User: The target is a secretion system C-terminal sorting domain-containing protein from Prevotellaceae, and the binder is a nanobody, numbered sequentially along its chain.

Target sequence: MRMPSATQVAADYEDRVVTVGISRYTGNVQVYVYDANGIVVGYTVSSISGSGTVTLDTSNLPQGDYTLCIILDNATYSGEFLI

Starting nanobody: QVQLVESGGGLVQAGGSLRLSCAASGRTDGIINMGWFRQAQGKEREFVATITWIIDKTYYTNSVKGRFTISRDDATNTVYLQMNSLKPEDTAIYYCAAERIDDDDENSNTVPTEYWGQGTQVTVSS

Predicted complex (target, then binder):
Amino acid sequence: MRMPSATQVAADYEDRVVTVGISRYTGNVQVYVYDANGIVVGYTVSSISGSGTVTLDTSNLPQGDYTLCIILDNATYSGEFLI
Amino acid sequence: QVQLVESGGGLVQAGGSLRLSCAASGRTDGIINMGWFRQAQGKEREFVATITWIIDKTYYTNSVKGRFTISRDDATNTVYLQMNSLKPEDTAIYYCAAERIDDDDENSNTVPTEYWGQGTQVTVSS
Repeated sequence: MRMPSATQVAADYEDRVVTVGISRYTGNVQVYVYDANGIVVGYTVSSISGSGTVTLDTSNLPQGDYTLCIILDNATYSGEFLI
Repeated sequence: QVQLVESGGGLVQAGGSLRLSCAASGRTDGIINMGWFRQAQGKEREFVATITWIIDKTYYTNSVKGRFTISRDDATNTVYLQMNSLKPEDTAIYYCAAERIDDDDENSNTVPTEYWGQGTQVTVSS
């Protein structure tokens, strides 16, 4: 039997919604979206117990380059995406 | 609230350098980025540079890349804009800006609050 050992974070952008899935984690999650100038254009905070998802609606954002930043109590993840 | 105070503006000849400073005071514990915008007479305010606290990343508008450098001092909540190789087209009022998040609002999506300084004039003569 093989057990996963670590927090898993996955993000997806589809239909103008950013979805962040988190497993094997309990704590606060902050999610930021930065535009190409480093200005925050989306922000949400959630509490996760064991696993959960966090979503951000991006319907009002213009086409361009964005950075997604996901902050857990013990780690920070970031990635770029296009709208 | 947050107060932003700019300094370092002035008159300089083309090719010269200036360093702008912006000190933040008040409720600074929730600041997530700071940056510089500028407005030339008769034009819209435009983005110049930003530095983020969360991912420690800098951003620049294309016309200043390689000439301007944004930096920060975490101990004093101060950002700097080192402006080198200045051109007459850099003439503008330069505004410091900051975005702040209040951690205490768990019941709704939080929108960052924007704060602006009064601006400092930079004039580059040819």

All structures and binding outcomes here are computed predictions, with nothing measured in an experiment.

What does the replacement Ile101→Val do in the nanobody's CDR3?

Expert: It is expected to enhance affinity, so it carries forward. Ile101 lies against target Tyr32 and Tyr43, while the shorter valine touches only Tyr43. Nearby, binder Asn109 gains a hydrogen bond to the backbone of target Asp57, and binder Thr110 pairs backbone to backbone with Tyr43. The smaller side chain may let the loop settle against the target's strand.

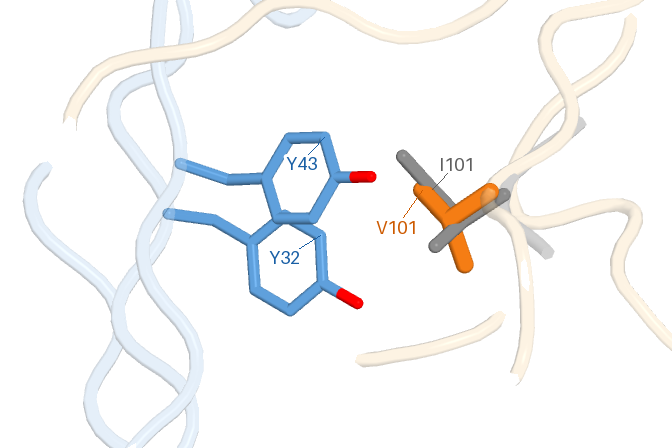
Ile101→Val beside target Tyr32 and Tyr43, with the old side chain gray, the new one orange and target residues blue. Each close-up shows one of several predicted models, with close polar atoms joined by dashes; only those that persist from model to model count as bonds in the text.

User: Building on that, what about Tyr59→His in CDR2?

Expert: This is expected to reduce affinity sharply, so Tyr59 stays. Tyrosine covers the target's loop at Ala36, Asn37 and Gly38, whereas histidine misses Ala36. The salt bridge from binder Lys57 to target Glu80 also goes, as does binder Asn109's bond to Asp57. The larger ring probably helps seat the nanobody on this loop.

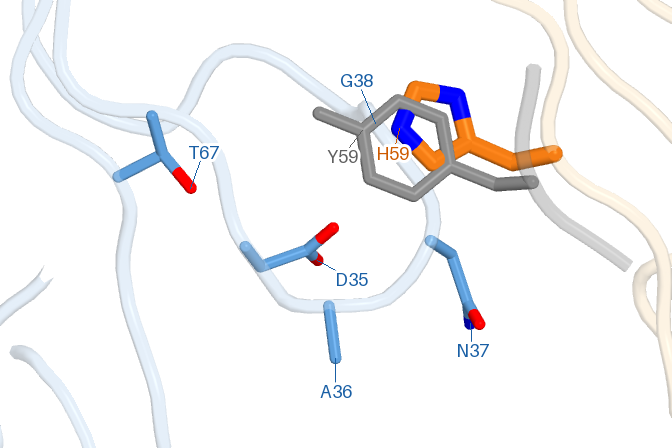
Tyr59→His beside target Ala36, Asn37 and Gly38.

User: How do Glu99→Gly, Ser108→Thr and Thr110→Ser fare in CDR3?

Expert: Together they are expected to reduce affinity and are set aside. Glu99 rests on target Ile39 and Val40 and hydrogen-bonds to the Val40 backbone; glycine has no side chain to do either. Position 108 stays peripheral, and Ser110 keeps the pairing with target Tyr43. Losing the glutamate is a plausible cause, though this step does not isolate it.

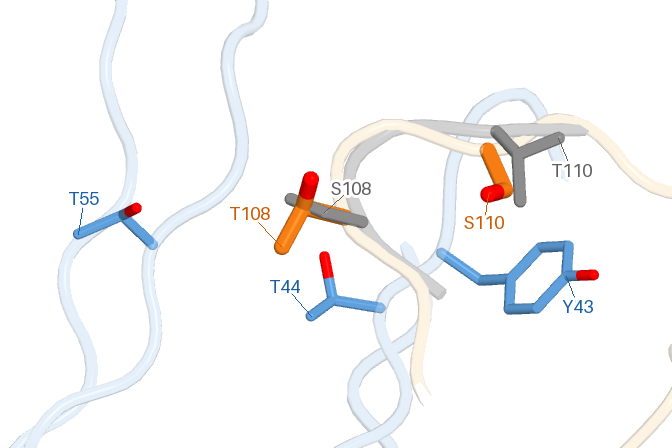
Thr110→Ser and Ser108→Thr near target Tyr43, Thr44 and Thr55.

User: And Thr52→Ser in CDR2, with Glu99→Asp and Thr110→Asn?

Expert: Reduced affinity is expected, and the best design so far is unchanged. Ser52 trades packing on target Tyr34 for a hydrogen bond, and Asn110 still pairs with target Tyr43. Asp99 keeps the charge but only grazes target Ile39 and Val40, losing the backbone bond, which suggests that length matters here.

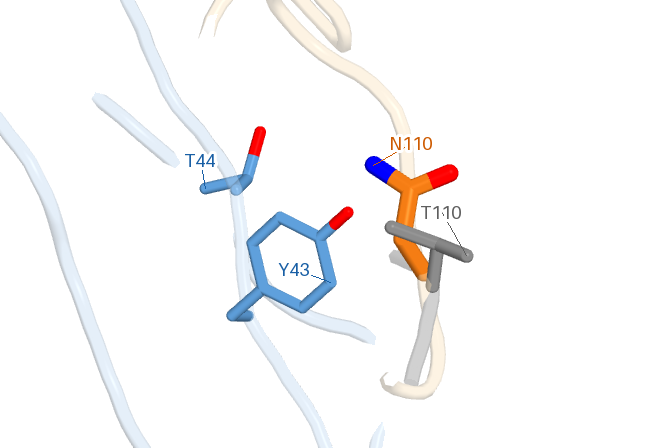
Thr110→Asn beside target Tyr43 and Thr44.

User: What happens with Asn33→Leu in CDR1, plus Val101→Leu and Thr110→Ile?

Expert: They are expected to reduce affinity greatly and are dropped. Leu33 cannot make the side-chain hydrogen bond that Asn33 offers the backbone of target Gly38, and the other replacements add bulk beside target Tyr43. No reliable bound arrangement emerges, so the new contacts cannot be read.

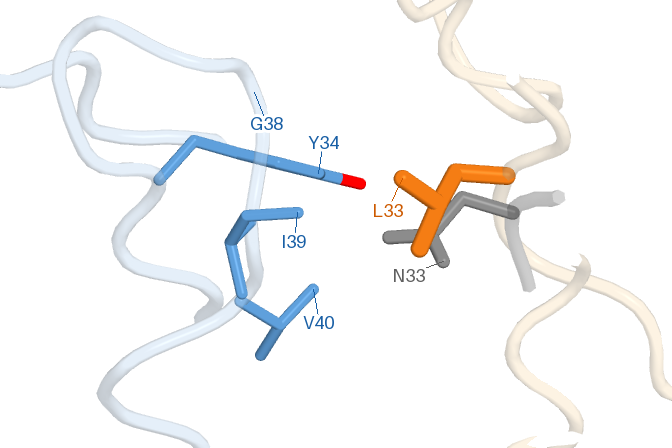
Asn33→Leu near target Gly38, Ile39 and Val40.

User: What about Ile54→Tyr alone, in CDR2?

Expert: The replacement is expected to reduce affinity, so isoleucine remains. Both side chains sit against target Tyr32 and Ile71, and the contacts do not explain the difference. A compact aliphatic group may simply fit this hydrophobic patch better.

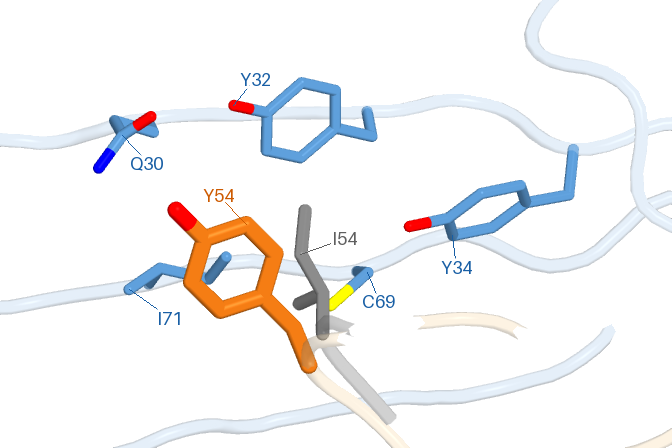
Ile54→Tyr beside target Tyr32 and Ile71.

User: And Ile32→Val in CDR1?

Expert: Trimming this residue is expected to reduce affinity, and Ile32 is retained. Isoleucine spans target Tyr32 and Val40, but valine reaches only Tyr32. CDR3 also loses its hydrogen bonds to target Tyr43 and Asp57 and its contact with Val41, so the extra methyl group may help position more than its own loop.

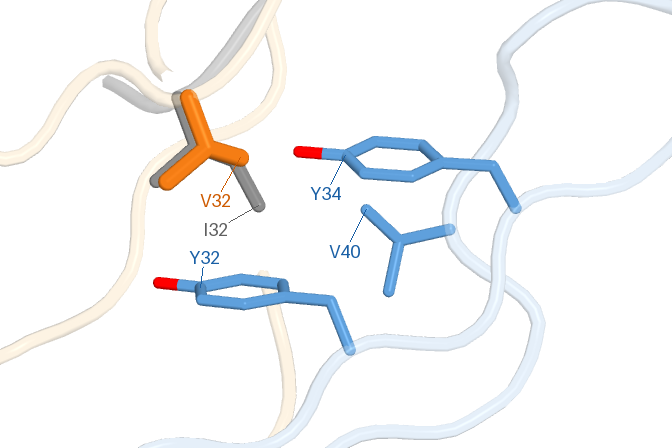
Ile32→Val near target Tyr32, Tyr34 and Val40.

User: What comes of Glu106→Thr, Asn107→Gly and Thr110→Leu in CDR3?

Expert: This set is expected to enhance affinity and gives the best design so far. Glu106 leans on target Ser46, whereas Thr106 hydrogen-bonds to the backbone of target Val45. Gly107 and Leu110 preserve the backbone pairings with Val45 and Tyr43. Binder Asp105 gains a bond to Tyr43 and binder Ser108 meets target Thr44, although binder Val111 leaves target Val41. The loop seems to follow the strand more closely, but no single replacement can take the credit.

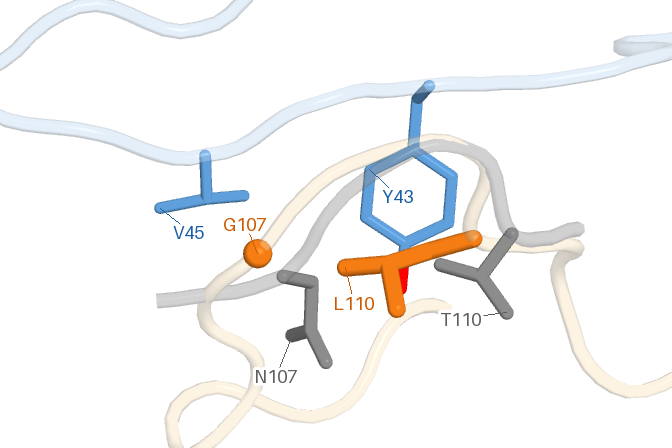
Thr110→Leu and Asn107→Gly beside target Tyr43 and Val45.

User: From that design, what do Ile32→Val, Ile55→Val and Glu99→Val do?

Expert: A large reduction in affinity is expected, and none is kept. The original residues cover target Tyr32, Tyr34, Val40 and Cys69, with Glu99 also bonding to the Val40 backbone. The variant has no dependable predicted placement. Shortening all three plausibly removes too much contact, and Val32 is already unfavorable alone.

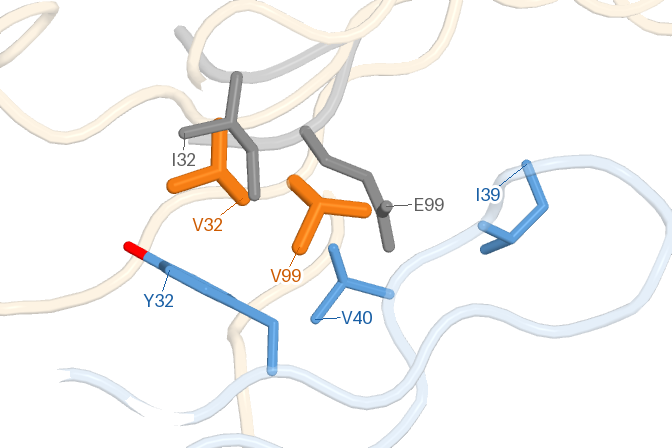
Ile32→Val and Glu99→Val near target Tyr32, Ile39 and Val40.

User: How about Glu99→Gln, Leu110→Ser and Thr113→Pro, all in CDR3?

Expert: Affinity is expected to stay about the same, so the best design so far stands. Gln99 keeps glutamate's packing and backbone bond at target Val40, suggesting that the charge is dispensable. Ser110 gives up packing on target Tyr43 but keeps the backbone pairing, and neither residue at 113 holds a contact. Gains elsewhere, including binder Asn109 against target Leu56, may offset losses such as binder Asn33's bond to target Gly38.

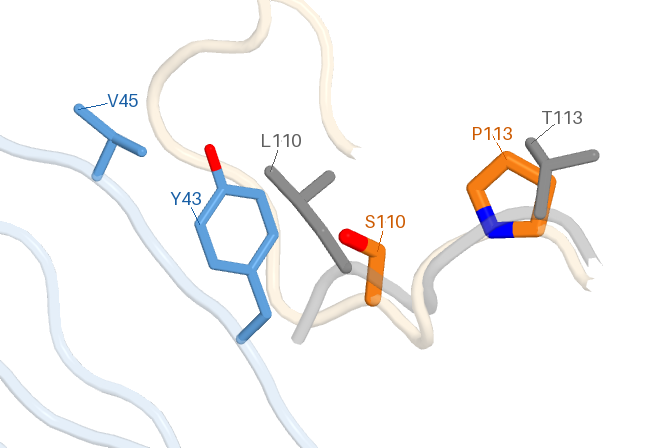
Leu110→Ser and Thr113→Pro, with target Tyr43 and Val45.

User: What do the predictions say for Ile55→Ala, Tyr59→Gln and Asp105→Gln?

Expert: The combination is expected to reduce affinity severely and is discarded. It shrinks the side chain on target Tyr34 and Cys69, removes the ring over target Ala36 to Gly38, and alters a hydrogen-bond partner of target Tyr43. The modelled complex is too uncertain to show which matters most.

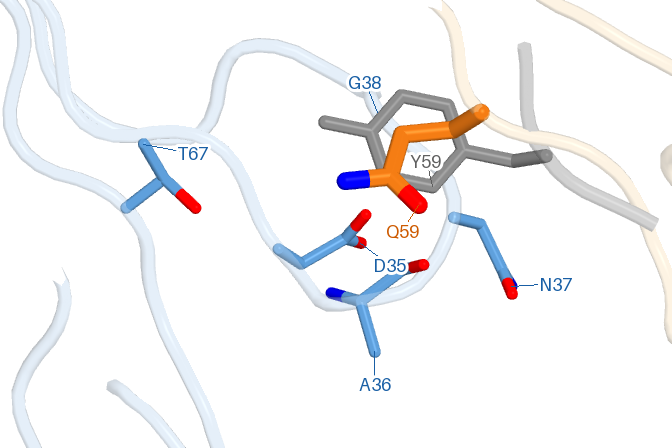
Tyr59→Gln beside target Ala36, Asn37 and Gly38.

User: And Lys57→Val and Tyr59→Arg in CDR2, with Gly107→Asp?

Expert: These are expected to reduce affinity markedly, so they are left behind. Valine cannot form Lys57's salt bridge to target Glu80, arginine puts a flexible charged chain in place of the ring, and aspartate adds charge where Gly107 pairs with target Val45. With no trustworthy docking predicted, these remain possible reasons only.

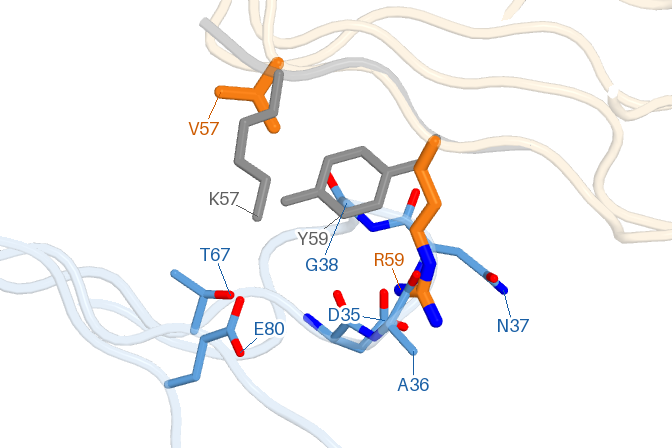
Tyr59→Arg and Lys57→Val, laid onto the earlier design's pose, near target Ala36 to Gly38 and Glu80.

User: What about Asn33→Ala, Lys57→Arg and Tyr59→Thr?

Expert: A steep reduction in affinity is expected, and the set is not adopted. Ala33 loses the bond to target Gly38, and Arg57 hydrogen-bonds to target Thr67 instead of pairing with Glu80. Thr59 touches only target Asn37, and binder Thr50 slips off Gly38. Much of the hold on this loop is gone, consistent with the effect of histidine at 59.

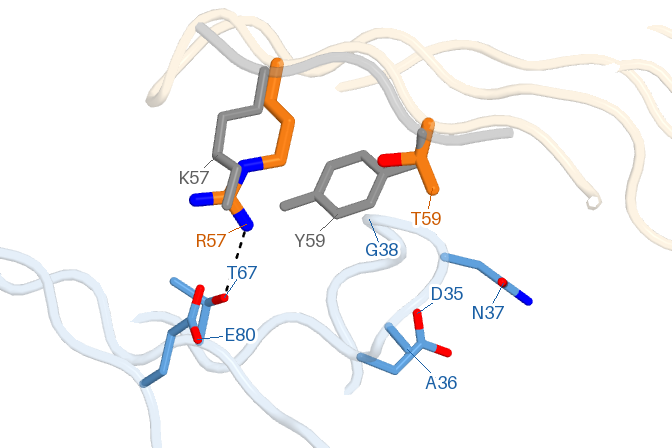
Tyr59→Thr and Lys57→Arg near target Asn37, Thr67 and Glu80.

User: How does the design respond to Ile32→Val, Gly107→Asn and Leu110→Ser?

Expert: They are expected to reduce affinity strongly and go no further. Val32 again misses target Val40, and Asn107 loses the pairing with target Val45, while Ser110 holds on to target Tyr43. CDR2 also loses contact with target Gly38 and Cys69. Asn107 does pair with Val45 in an earlier design, so its effect probably depends on its neighbors.

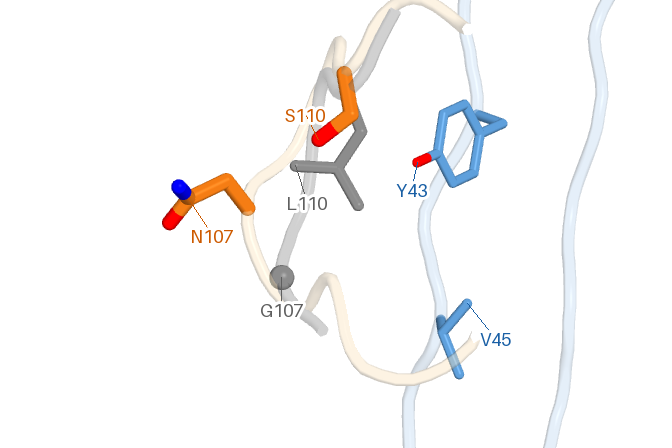
Leu110→Ser and Gly107→Asn beside target Tyr43 and Val45.

User: What follows from Ile55→Val, Val101→Phe and Ser108→Asp?

Expert: Affinity is expected to be greatly reduced, so nothing is carried over. The original residues touch target Tyr34 and Cys69, Tyr43, and Thr44, respectively. Phenylalanine might crowd a spot where valine is favored over isoleucine, but the prediction finds no convincing binding mode to check this against.

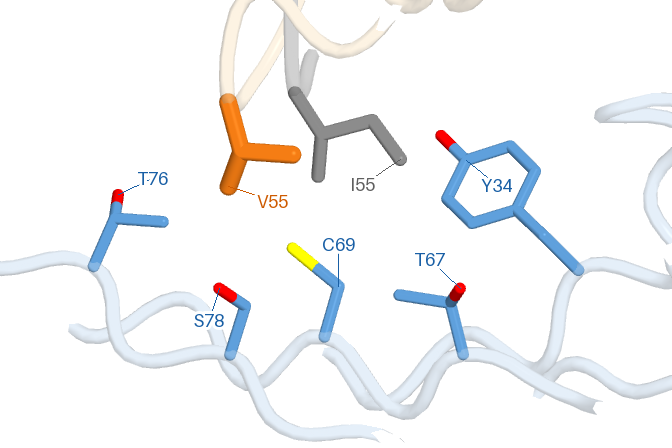
Ile55→Val near target Tyr34 and Cys69.

User: And Asn33→Glu, Val101→Tyr and Gly107→Tyr?

Expert: This step is expected to reduce affinity substantially, leaving the best design so far in place. It swaps the hydrogen-bond donor facing target Gly38 for an acid, and puts large rings where small residues meet target Tyr43 and Val45. Crowding is plausible, though the nanobody's predicted position is unreliable.

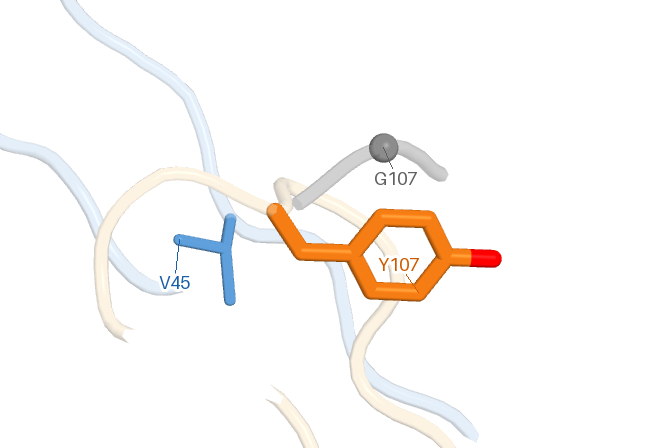
Gly107→Tyr, laid onto the earlier design's pose, beside target Val45.

User: What about Glu99→Gln, Asn109→Leu and Leu110→Ser in CDR3?

Expert: Enhanced affinity is expected, and all three carry forward. Leu109 gives up asparagine's hydrogen bonds to target Tyr43 and Asp57 and instead nestles against target Gly42, Tyr43, Thr44 and Leu56. Gln99 and Ser110 keep their bonds to Val40 and Tyr43, and binder Asp102 gains one to Tyr43. Binder Asn33 and Lys57 lose their links to target Gly38 and Glu80. Since Gln99 and Ser110 make little difference alongside Pro113, hydrophobic packing by Leu109 is a likely contributor, though it is not tested alone.

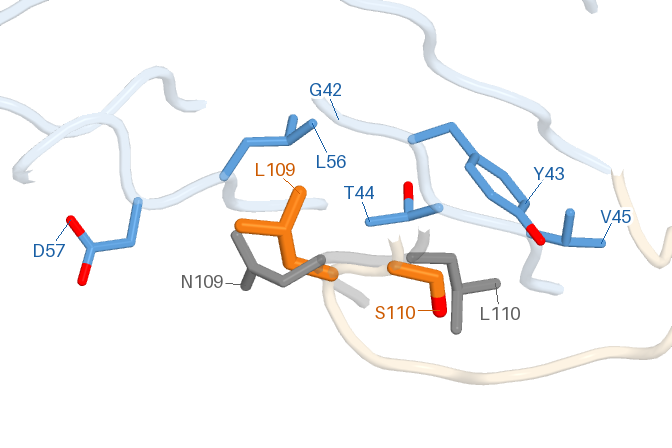
Asn109→Leu and Leu110→Ser against target Gly42, Tyr43, Thr44 and Leu56.

User: On that design, what do Asn33→Ser, Val101→Ala and Ser108→Asp do?

Expert: They are expected to reduce affinity and are not retained. Position 33 only brushes the target before and after, and Ala101 still meets target Tyr43. Asp108 gains a hydrogen bond to target Thr44 through its backbone, while binder Leu109 loses touch with Thr44. These small shifts do not clearly explain the result.

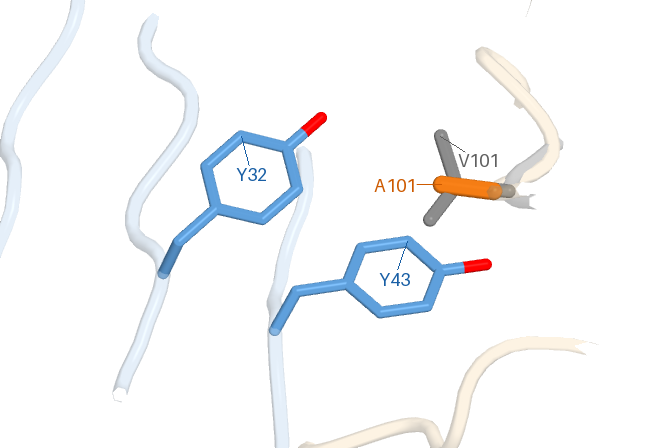
Val101→Ala near target Tyr32 and Tyr43.

User: And Asn33→Phe, Thr50→Ala and Thr106→Gln?

Expert: The trio is expected to reduce affinity, so it is set aside. Phe33 gains packing on target Gly38 and Ile39, but Ala50 loses threonine's bond to the backbone of target Asn37, and Gln106 no longer pairs with target Val45. CDR2 also lifts away from target Tyr34, Cys69 and Ile71. The added ring apparently cannot make up for these losses.

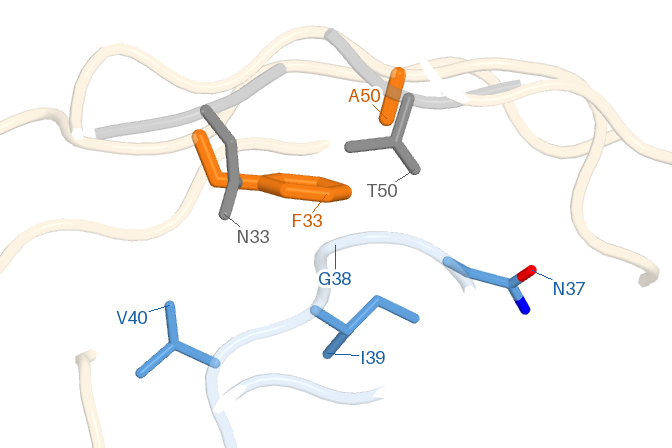
Asn33→Phe and Thr50→Ala beside target Asn37, Gly38 and Ile39.

User: Which design is best overall?

Expert: It is the one with Glu99→Gln, Ile101→Val, Glu106→Thr, Asn107→Gly, Asn109→Leu and Thr110→Ser, all in CDR3. These are expected to enhance affinity greatly over the start, and the interface is predicted with confidence.

Final sequence: QVQLVESGGGLVQAGGSLRLSCAASGRTDGIINMGWFRQAQGKEREFVATITWIIDKTYYTNSVKGRFTISRDDATNTVYLQMNSLKPEDTAIYYCAAQRVDDDDTGSLSVPTEYWGQGTQVTVSS

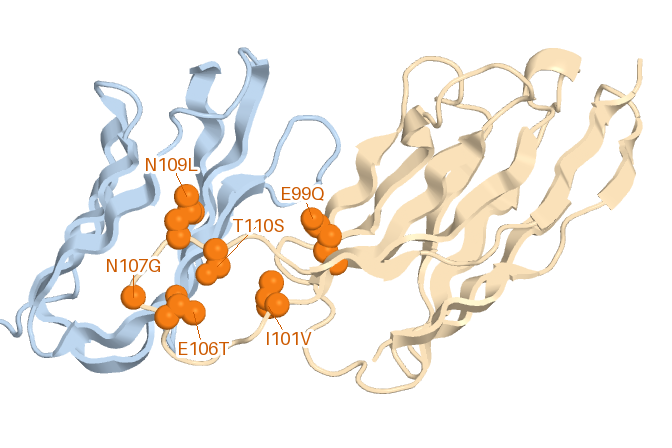
The final complex, with the target pale blue, the binder pale orange and side chains that differ from the start as orange spheres.

User: What does this target want from a binder?

Expert: The predictions favor a hold on three areas. On the target's loop from Ala36 to Gly38, they favor the ring of binder Tyr59, supported by framework Phe47 and a hydrogen bond from Thr50. On the hydrophobic surface of target Tyr32, Tyr34, Val40, Cys69 and Ile71, they favor keeping isoleucine at binder positions 32, 54 and 55, with Thr52 beside them. Position 99 appears to need a polar side chain long enough to reach the Val40 backbone, such as glutamine or glutamate.

Along the target's strand from Gly42 to Val45, they favor a CDR3 that pairs through its backbone at Thr106, Gly107 and Ser110, with compact Val101 on target Tyr43 and hydrophobic Leu109 reaching target Leu56. Position 110 keeps its pairing with varied side chains, and the salt bridge to target Glu80 appears dispensable.

The clearest replacements to avoid, each unfavorable alone, are Tyr59→His, Ile32→Val and Ile54→Tyr. The predictions also disfavor shortening positions 55 or 99 and placing large rings at 101 or 107, though that evidence comes only from combined replacements.